Nanobody recognition of an ACT domain-containing protein

The target, from an ACT domain-containing protein of Acetobacteraceae: MCDPVLVPVRFSVLAESSPGLLPRLLQPLAKRDLTVDAMTARREGCDMRVELVLEAMPAEMVHLVAGNLGQVIGVMEVRVDTGSALKLVA

The starting nanobody: QVQLVESGGGLVQPGGSLRLSCAASGFAFSEHKITWVRQAPGKGPEWIADISSGGTTHRDDSTKGRFTISRDNAKNTLYLQMTSLKPEDTALYYCTAVLVDPRDPNFWRRYRGPGTQVTVSS

This is the structural model for those sequences.
């Protein structure tokens, strides 16, 4: 039983806007060799809302990445939405 | 209720030393990474150092050799020992932790204290 369970996930991040925010948000994913399939970033006054979508990432890494994103300077909140195919979400 | 309360700041001459403390309550302090951050007027927040639950530390290169982070899990307290202080170190220093919301396991929130002011001037 060596194969990881792959799940779709969306990380929704609310953070203070800053020049280095977006590169720092991508670093935790890059360190784990995870490819972001879609990313949006929208300025809201002094804040930035960023969504990172991965269509197939190891389920066991989801909580680790969420924690890593929360450690990025300026980040105030991180929400995880997993696909309904997962029993943990469904 | 999660609380982080910093202390130990003040006015100090260049070359001086200060030891900052961050008292934590309302969460399992010993099980979490805790971080020191500073913010000078008109600038964005700057990461200084963090220390893992296991005691592993990481420090920003610009302050390495001058600032040392440590923790005392028995007292739920994080420390930042600062030496050889420079006017550029003037800032509000605060500690932060990222915790999962107790009511929603899919929601992480950063908590921070009000901070303690460090002012370095001659």

The site comprised a target helix (His63, Ala66, Gly67, Gly70, Gln71), a loop (Val72 to Val75) and a strand (Met76 to Val80). The nanobody met it mainly through CDR3, while its framework residues Val37 and Pro45 lay against target Ile73. Numbering is sequential along each chain and follows no antibody scheme.

All structures and outcomes were computed predictions, not measurements. Each variant was made from, and compared with, the best nanobody so far, called the parent sequence.

Variant 1. Trp108Val replaced a CDR3 residue that rested against target His63, Ala66, Gly67 and Val80 and paired with the backbone of target Val78. Judged against the parent sequence, it conferred diminished predicted binding and was dropped. No reliable pose emerged, perhaps because valine was too short to span helix and strand.

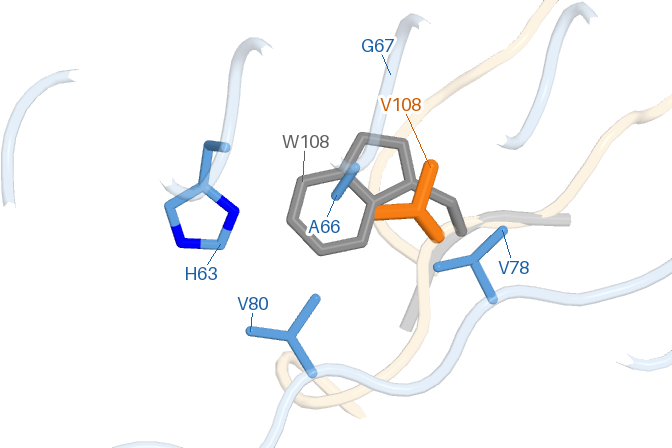
Trp108Val beside target His63, Ala66, Gly67, Val78 and Val80, with the old side chain gray, the new one orange and target residues blue. Here and below, any dashes link polar atoms that lie close in one sampled model; the discussion ignores those that don't recur across predictions.

Variant 2. Asp104Arg changed a CDR3 residue that formed a salt bridge with target Arg79. Under this edit, the modelled interface became far weaker, and aspartate stayed. The binder could not be placed with confidence, plausibly because like charges now faced each other.

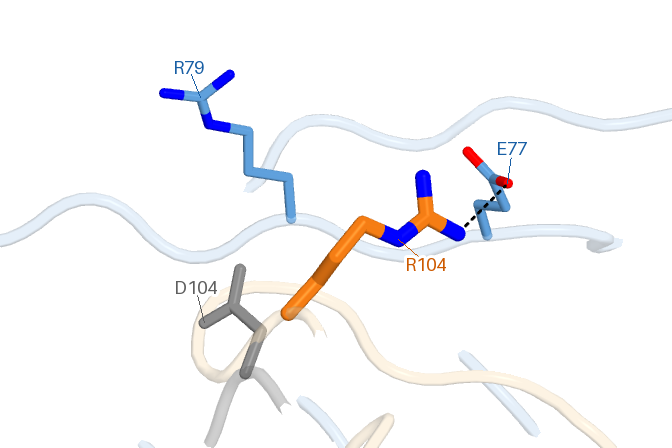
Asp104Arg with target Glu77 and Arg79.

Variant 3. Asn106Ile altered a CDR3 residue that touched target Val80 and hydrogen-bonded with it, backbone to backbone. The predicted interaction suffered greatly, and the edit was discarded. The pose was uncertain, but a branched, nonpolar side chain may have disturbed the backbone pairing.

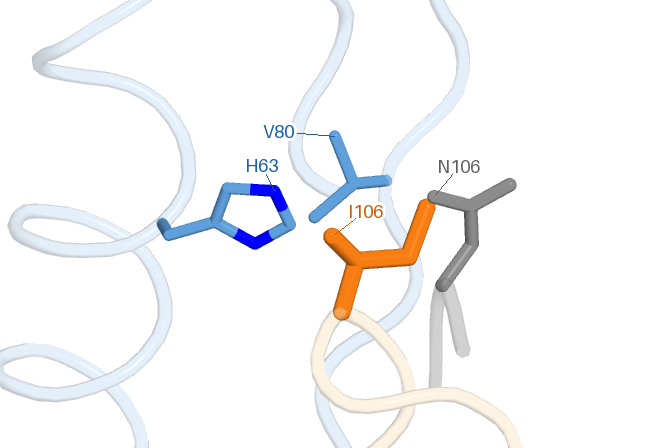
Asn106Ile with target His63 and Val80.

Variant 4. Arg109Met exchanged the CDR3 salt-bridge partner of target Glu77. It was predicted to render the binder far less potent, so arginine remained. No dependable complex resulted, and the likely cause was that methionine offered length without a complementary charge.

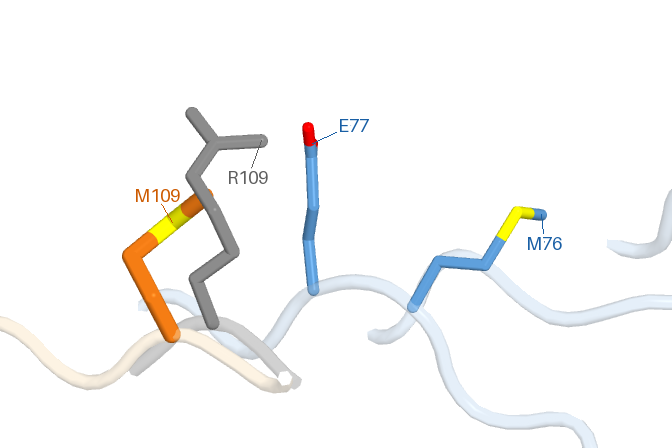
Arg109Met, laid onto the parent's pose, with target Met76 and Glu77.

Variant 5. Trp108Tyr replaced the indole lying across target His63, Ala66, Gly67 and Val80. It conferred improved predicted binding, and the variant became the parent sequence. Tyrosine kept those contacts and the backbone pairing, leaned on target Val78, and hydrogen-bonded to the side chain and backbone of target His63. A smaller aromatic ring apparently fitted well, possibly helped by its hydroxyl.

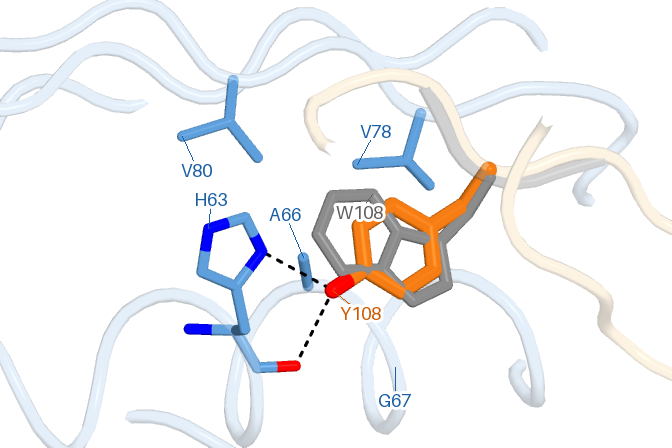
Trp108Tyr with target His63, Ala66, Gly67, Val78 and Val80.

Variant 6. Tyr108Ile exchanged the ring that bonded to target His63 and bridged helix and strand. The computed interface became far weaker, and tyrosine was retained. Like valine, isoleucine gave no trustworthy pose, suggesting that the surface around target Gly67 preferred a flat ring to a branched hydrocarbon.

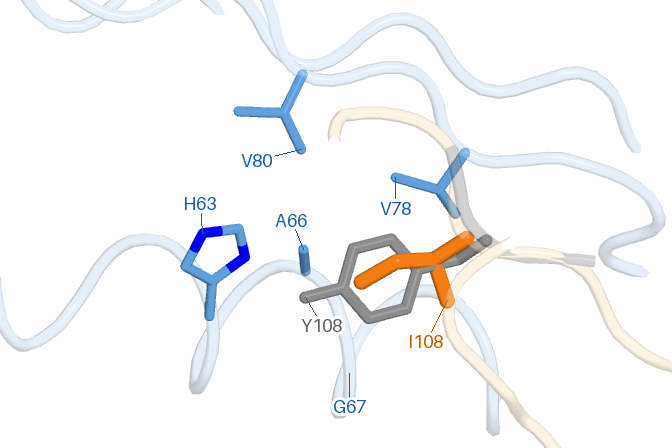
Tyr108Ile with target His63, Ala66, Gly67, Val78 and Val80.

Variant 7. Asn106His put an imidazole on the residue paired with target Val80. The modelled interaction suffered severely, and asparagine stayed. The binding geometry was unresolved. Since polar histidine fared poorly as isoleucine had, asparagine's compact shape probably mattered beyond its polarity.

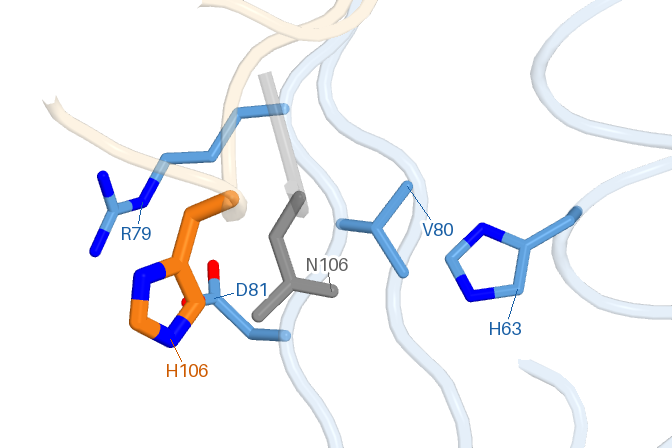
Asn106His with target His63, Arg79, Val80 and Asp81.

Variant 8. Asp104Glu lengthened the acid that paired with target Arg79. It rendered the binder far less potent in the prediction and was set aside. Yet the salt bridge persisted, and binder Asn106 gained a hydrogen bond to the backbone of target Val80. The contacts did not explain the loss, though charge alone was evidently insufficient.

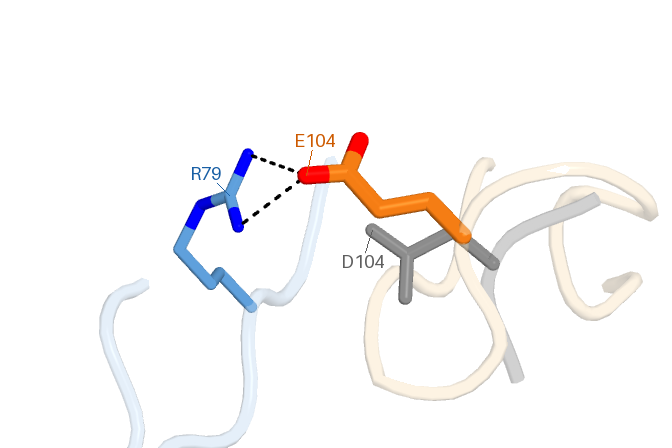
Asp104Glu with target Arg79.

Variant 9. Phe107Asp replaced a CDR3 ring that lay against target Glu77 and Arg79. Judged against the parent sequence, it conferred greatly diminished predicted binding and was rejected. No convincing pose was found. Aspartate presumably covered less of those side chains' hydrocarbon stems and may have repelled target Glu77.

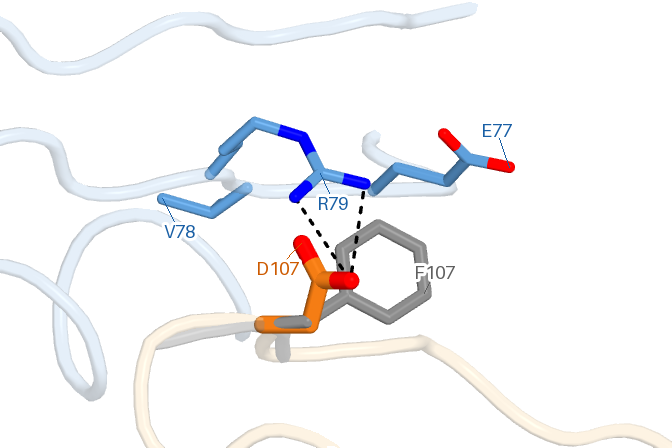
Phe107Asp with target Glu77, Val78 and Arg79.

Variant 10. Tyr108Phe and Arg110Lys were made together in CDR3. The tyrosine had hydrogen-bonded to target His63, while the arginine had bonded to the backbone of target Gly70, Gln71, Val72 and Met76. Under these edits, the predicted interface became stronger, and both entered the parent sequence. Phenylalanine lost the bonds to target His63 but kept its helix contacts and its pairing with target Val78. Lysine bonded to the backbone of target Gly70, Val72 and Val75 and still paired with target Met76. This comparison alone could not apportion the credit.

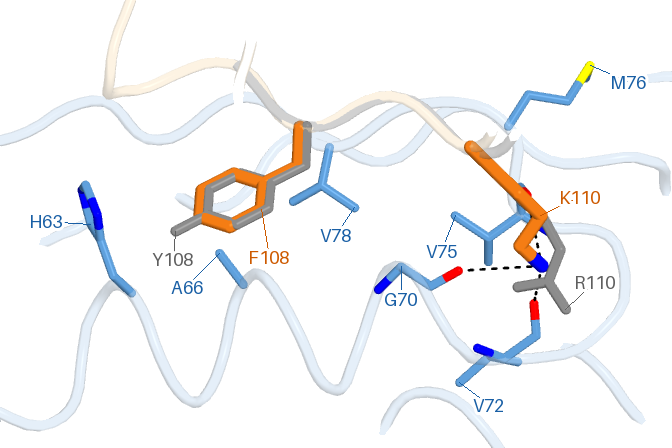
Tyr108Phe and Arg110Lys with target His63, Ala66, Gly70, Val72, Val75, Met76 and Val78.

Variant 11. Lys110Arg reverted only the residue bonded to the backbone of target Gly70, Val72 and Val75. The computed interaction suffered greatly, so lysine stayed. Arginine bonded to target Gln71 in place of Val75, and both it and binder Trp47 touched target Ile73. Lysine thus mattered alongside binder Phe108, probably because its compact ammonium group better suited the carbonyls at the helix end.

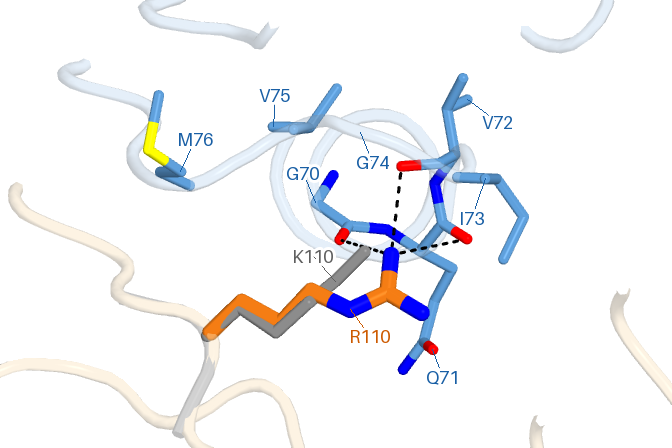
Lys110Arg with target residues Gly70 through Met76.

Variant 12. Arg109His changed the residue that lay along target Glu77 and formed a salt bridge with it. The edit was expected to render the binder less potent and was not kept. Histidine only grazed target Met76 and Glu77. Being mostly neutral, it probably shared methionine's inability to complement the acid.

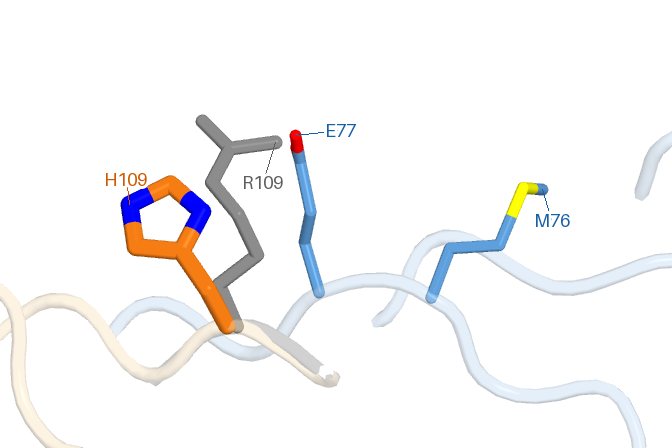
Arg109His with target Met76 and Glu77.

Variant 13. Val98Leu enlarged a CDR3 side chain touching target Gly70 and Gln71. Judged against the parent sequence, it conferred improved modelled binding and was carried forward. Leucine kept those contacts and also reached target Gly67, likely filling space left open by the helix's glycines.

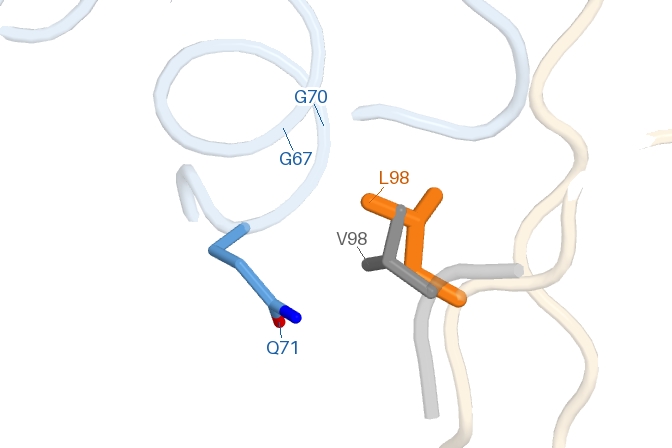
Val98Leu with target Gly67, Gly70 and Gln71.

Variant 14. Pro105Thr and Asn106Tyr altered adjacent CDR3 residues. The proline's backbone had hydrogen-bonded to target His63, while the asparagine had bonded to that histidine and paired with target Val80. The predicted interface became far weaker, and neither edit was kept. No reliable pose remained. Earlier variants cast suspicion on the loss of asparagine, but neither edit was tested alone.

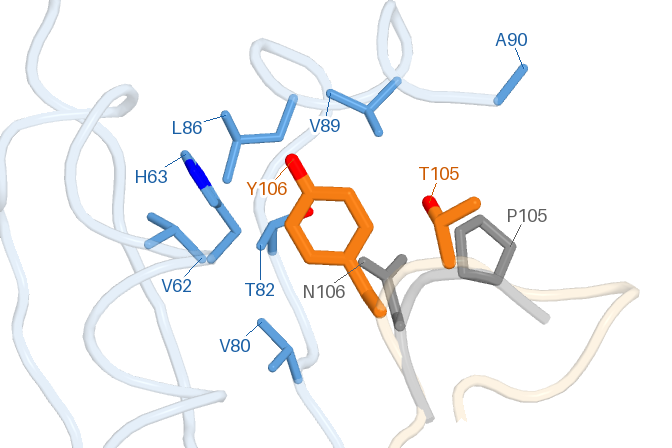
Pro105Thr and Asn106Tyr with target residues including Val62, His63, Val80 and Thr82.

Variant 15. Lys33Gln changed a CDR1 residue that lightly brushed target Gln71. The modelled interaction suffered badly, and lysine was retained. The binder's placement became uncertain. So slight a contact did not explain the loss, although lysine may have acted through its charge or by supporting the binder's own loops.

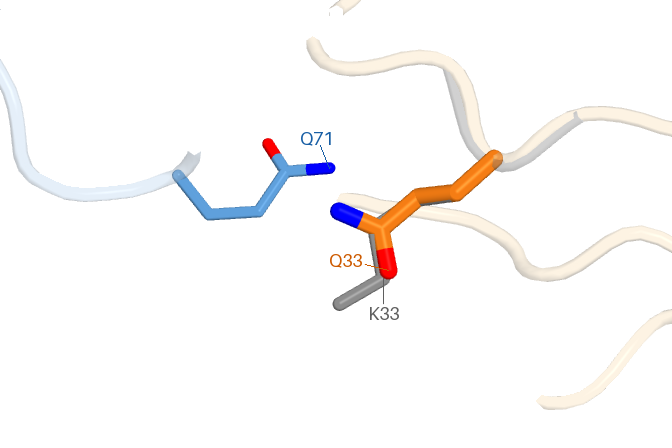
Lys33Gln, laid onto the parent's pose, with target Gln71.

Variant 16. Lys33Glu and Asp104Gln replaced the lysine near target Gln71 and the aspartate paired with target Arg79. Together they were predicted to render the binder far less potent, and both were dropped. No credible pose emerged. Either edit could have been responsible, since both positions had been sensitive on their own.

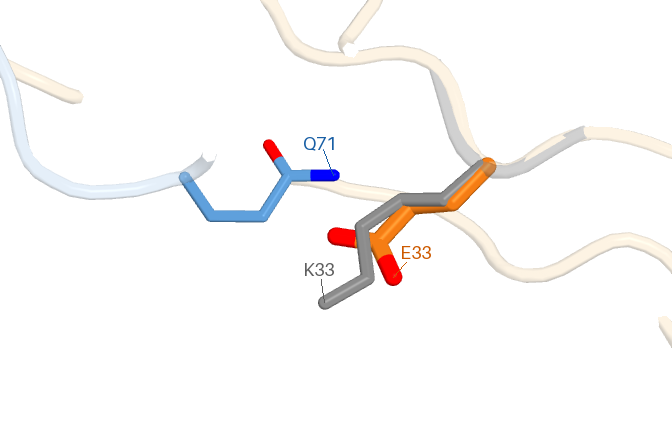
Lys33Glu, laid onto the parent's pose, with target Gln71.

Variant 17. Pro105Val replaced the residue whose backbone bonded to target His63. It conferred essentially no change in predicted binding, and the parent sequence stood. Valine made the same bond, which suggested that this position contributed mainly through its backbone.

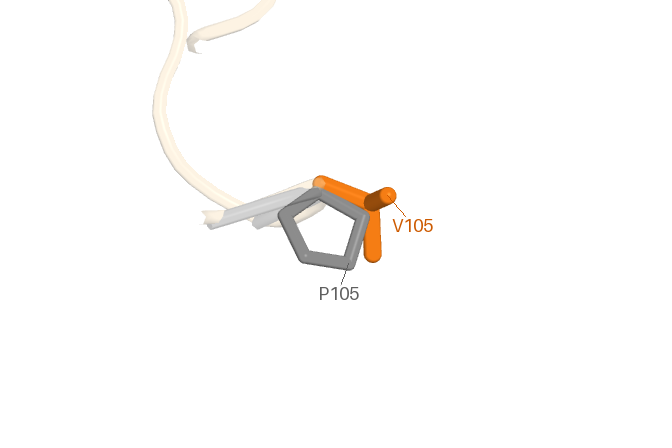
Pro105Val, with no target residue near enough to be drawn.

Variant 18. Leu98Asn put an amide where leucine met target Gly67, Gly70 and Gln71. Under this edit, the computed interface became far weaker, and leucine stayed. The complex could not be modelled confidently. Asparagine, though similar in size, probably paid a cost for shedding water against this patch.

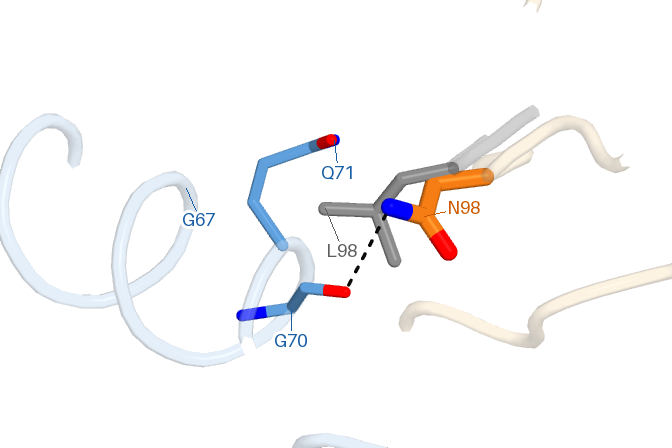
Leu98Asn with target Gly67, Gly70 and Gln71.

The best design overall was variant 13: QVQLVESGGGLVQPGGSLRLSCAASGFAFSEHKITWVRQAPGKGPEWIADISSGGTTHRDDSTKGRFTISRDNAKNTLYLQMTSLKPEDTALYYCTALLVDPRDPNFFRKYRGPGTQVTVSS

It differed from the start by Val98Leu, Trp108Phe and Arg110Lys, and was predicted to bind far better, through a confidently modelled interface.

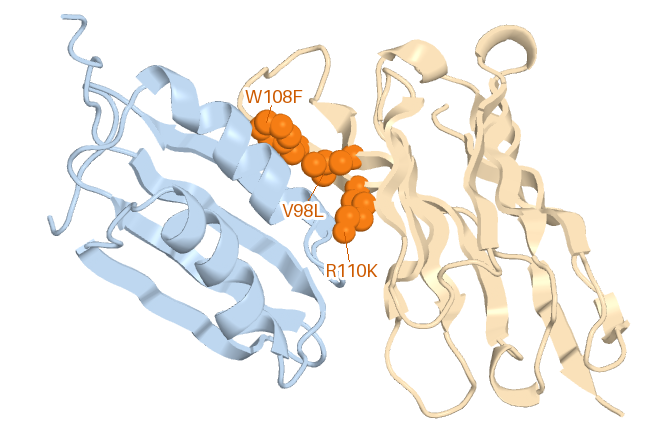
The final complex, with the target pale blue, the binder pale orange and side chains that differ from the start as orange spheres.

The predictions favored a CDR3 whose backbone at positions 106, 108 and 110 paired with the target strand. Against the target helix they favored leucine at binder position 98 and a single aromatic ring at 108, with lysine at 110 to meet the carbonyls where the helix ended. Along the strand they favored binder Asp104 opposite target Arg79, binder Arg109 opposite target Glu77, binder Phe107 against both partners, and a compact Asn106 in the same loop. Elsewhere on the binder, Val37 and Pro45 covered target Ile73 but were never varied, Lys33 was best retained, and position 105 tolerated valine. The binder changes to avoid were branched aliphatic residues at 108, a polar amide at 98, an acid at 107, bulkier residues at 106, loss of the charge at 33, 104 or 109, and even the conservative exchanges to glutamate at 104 or arginine at 110.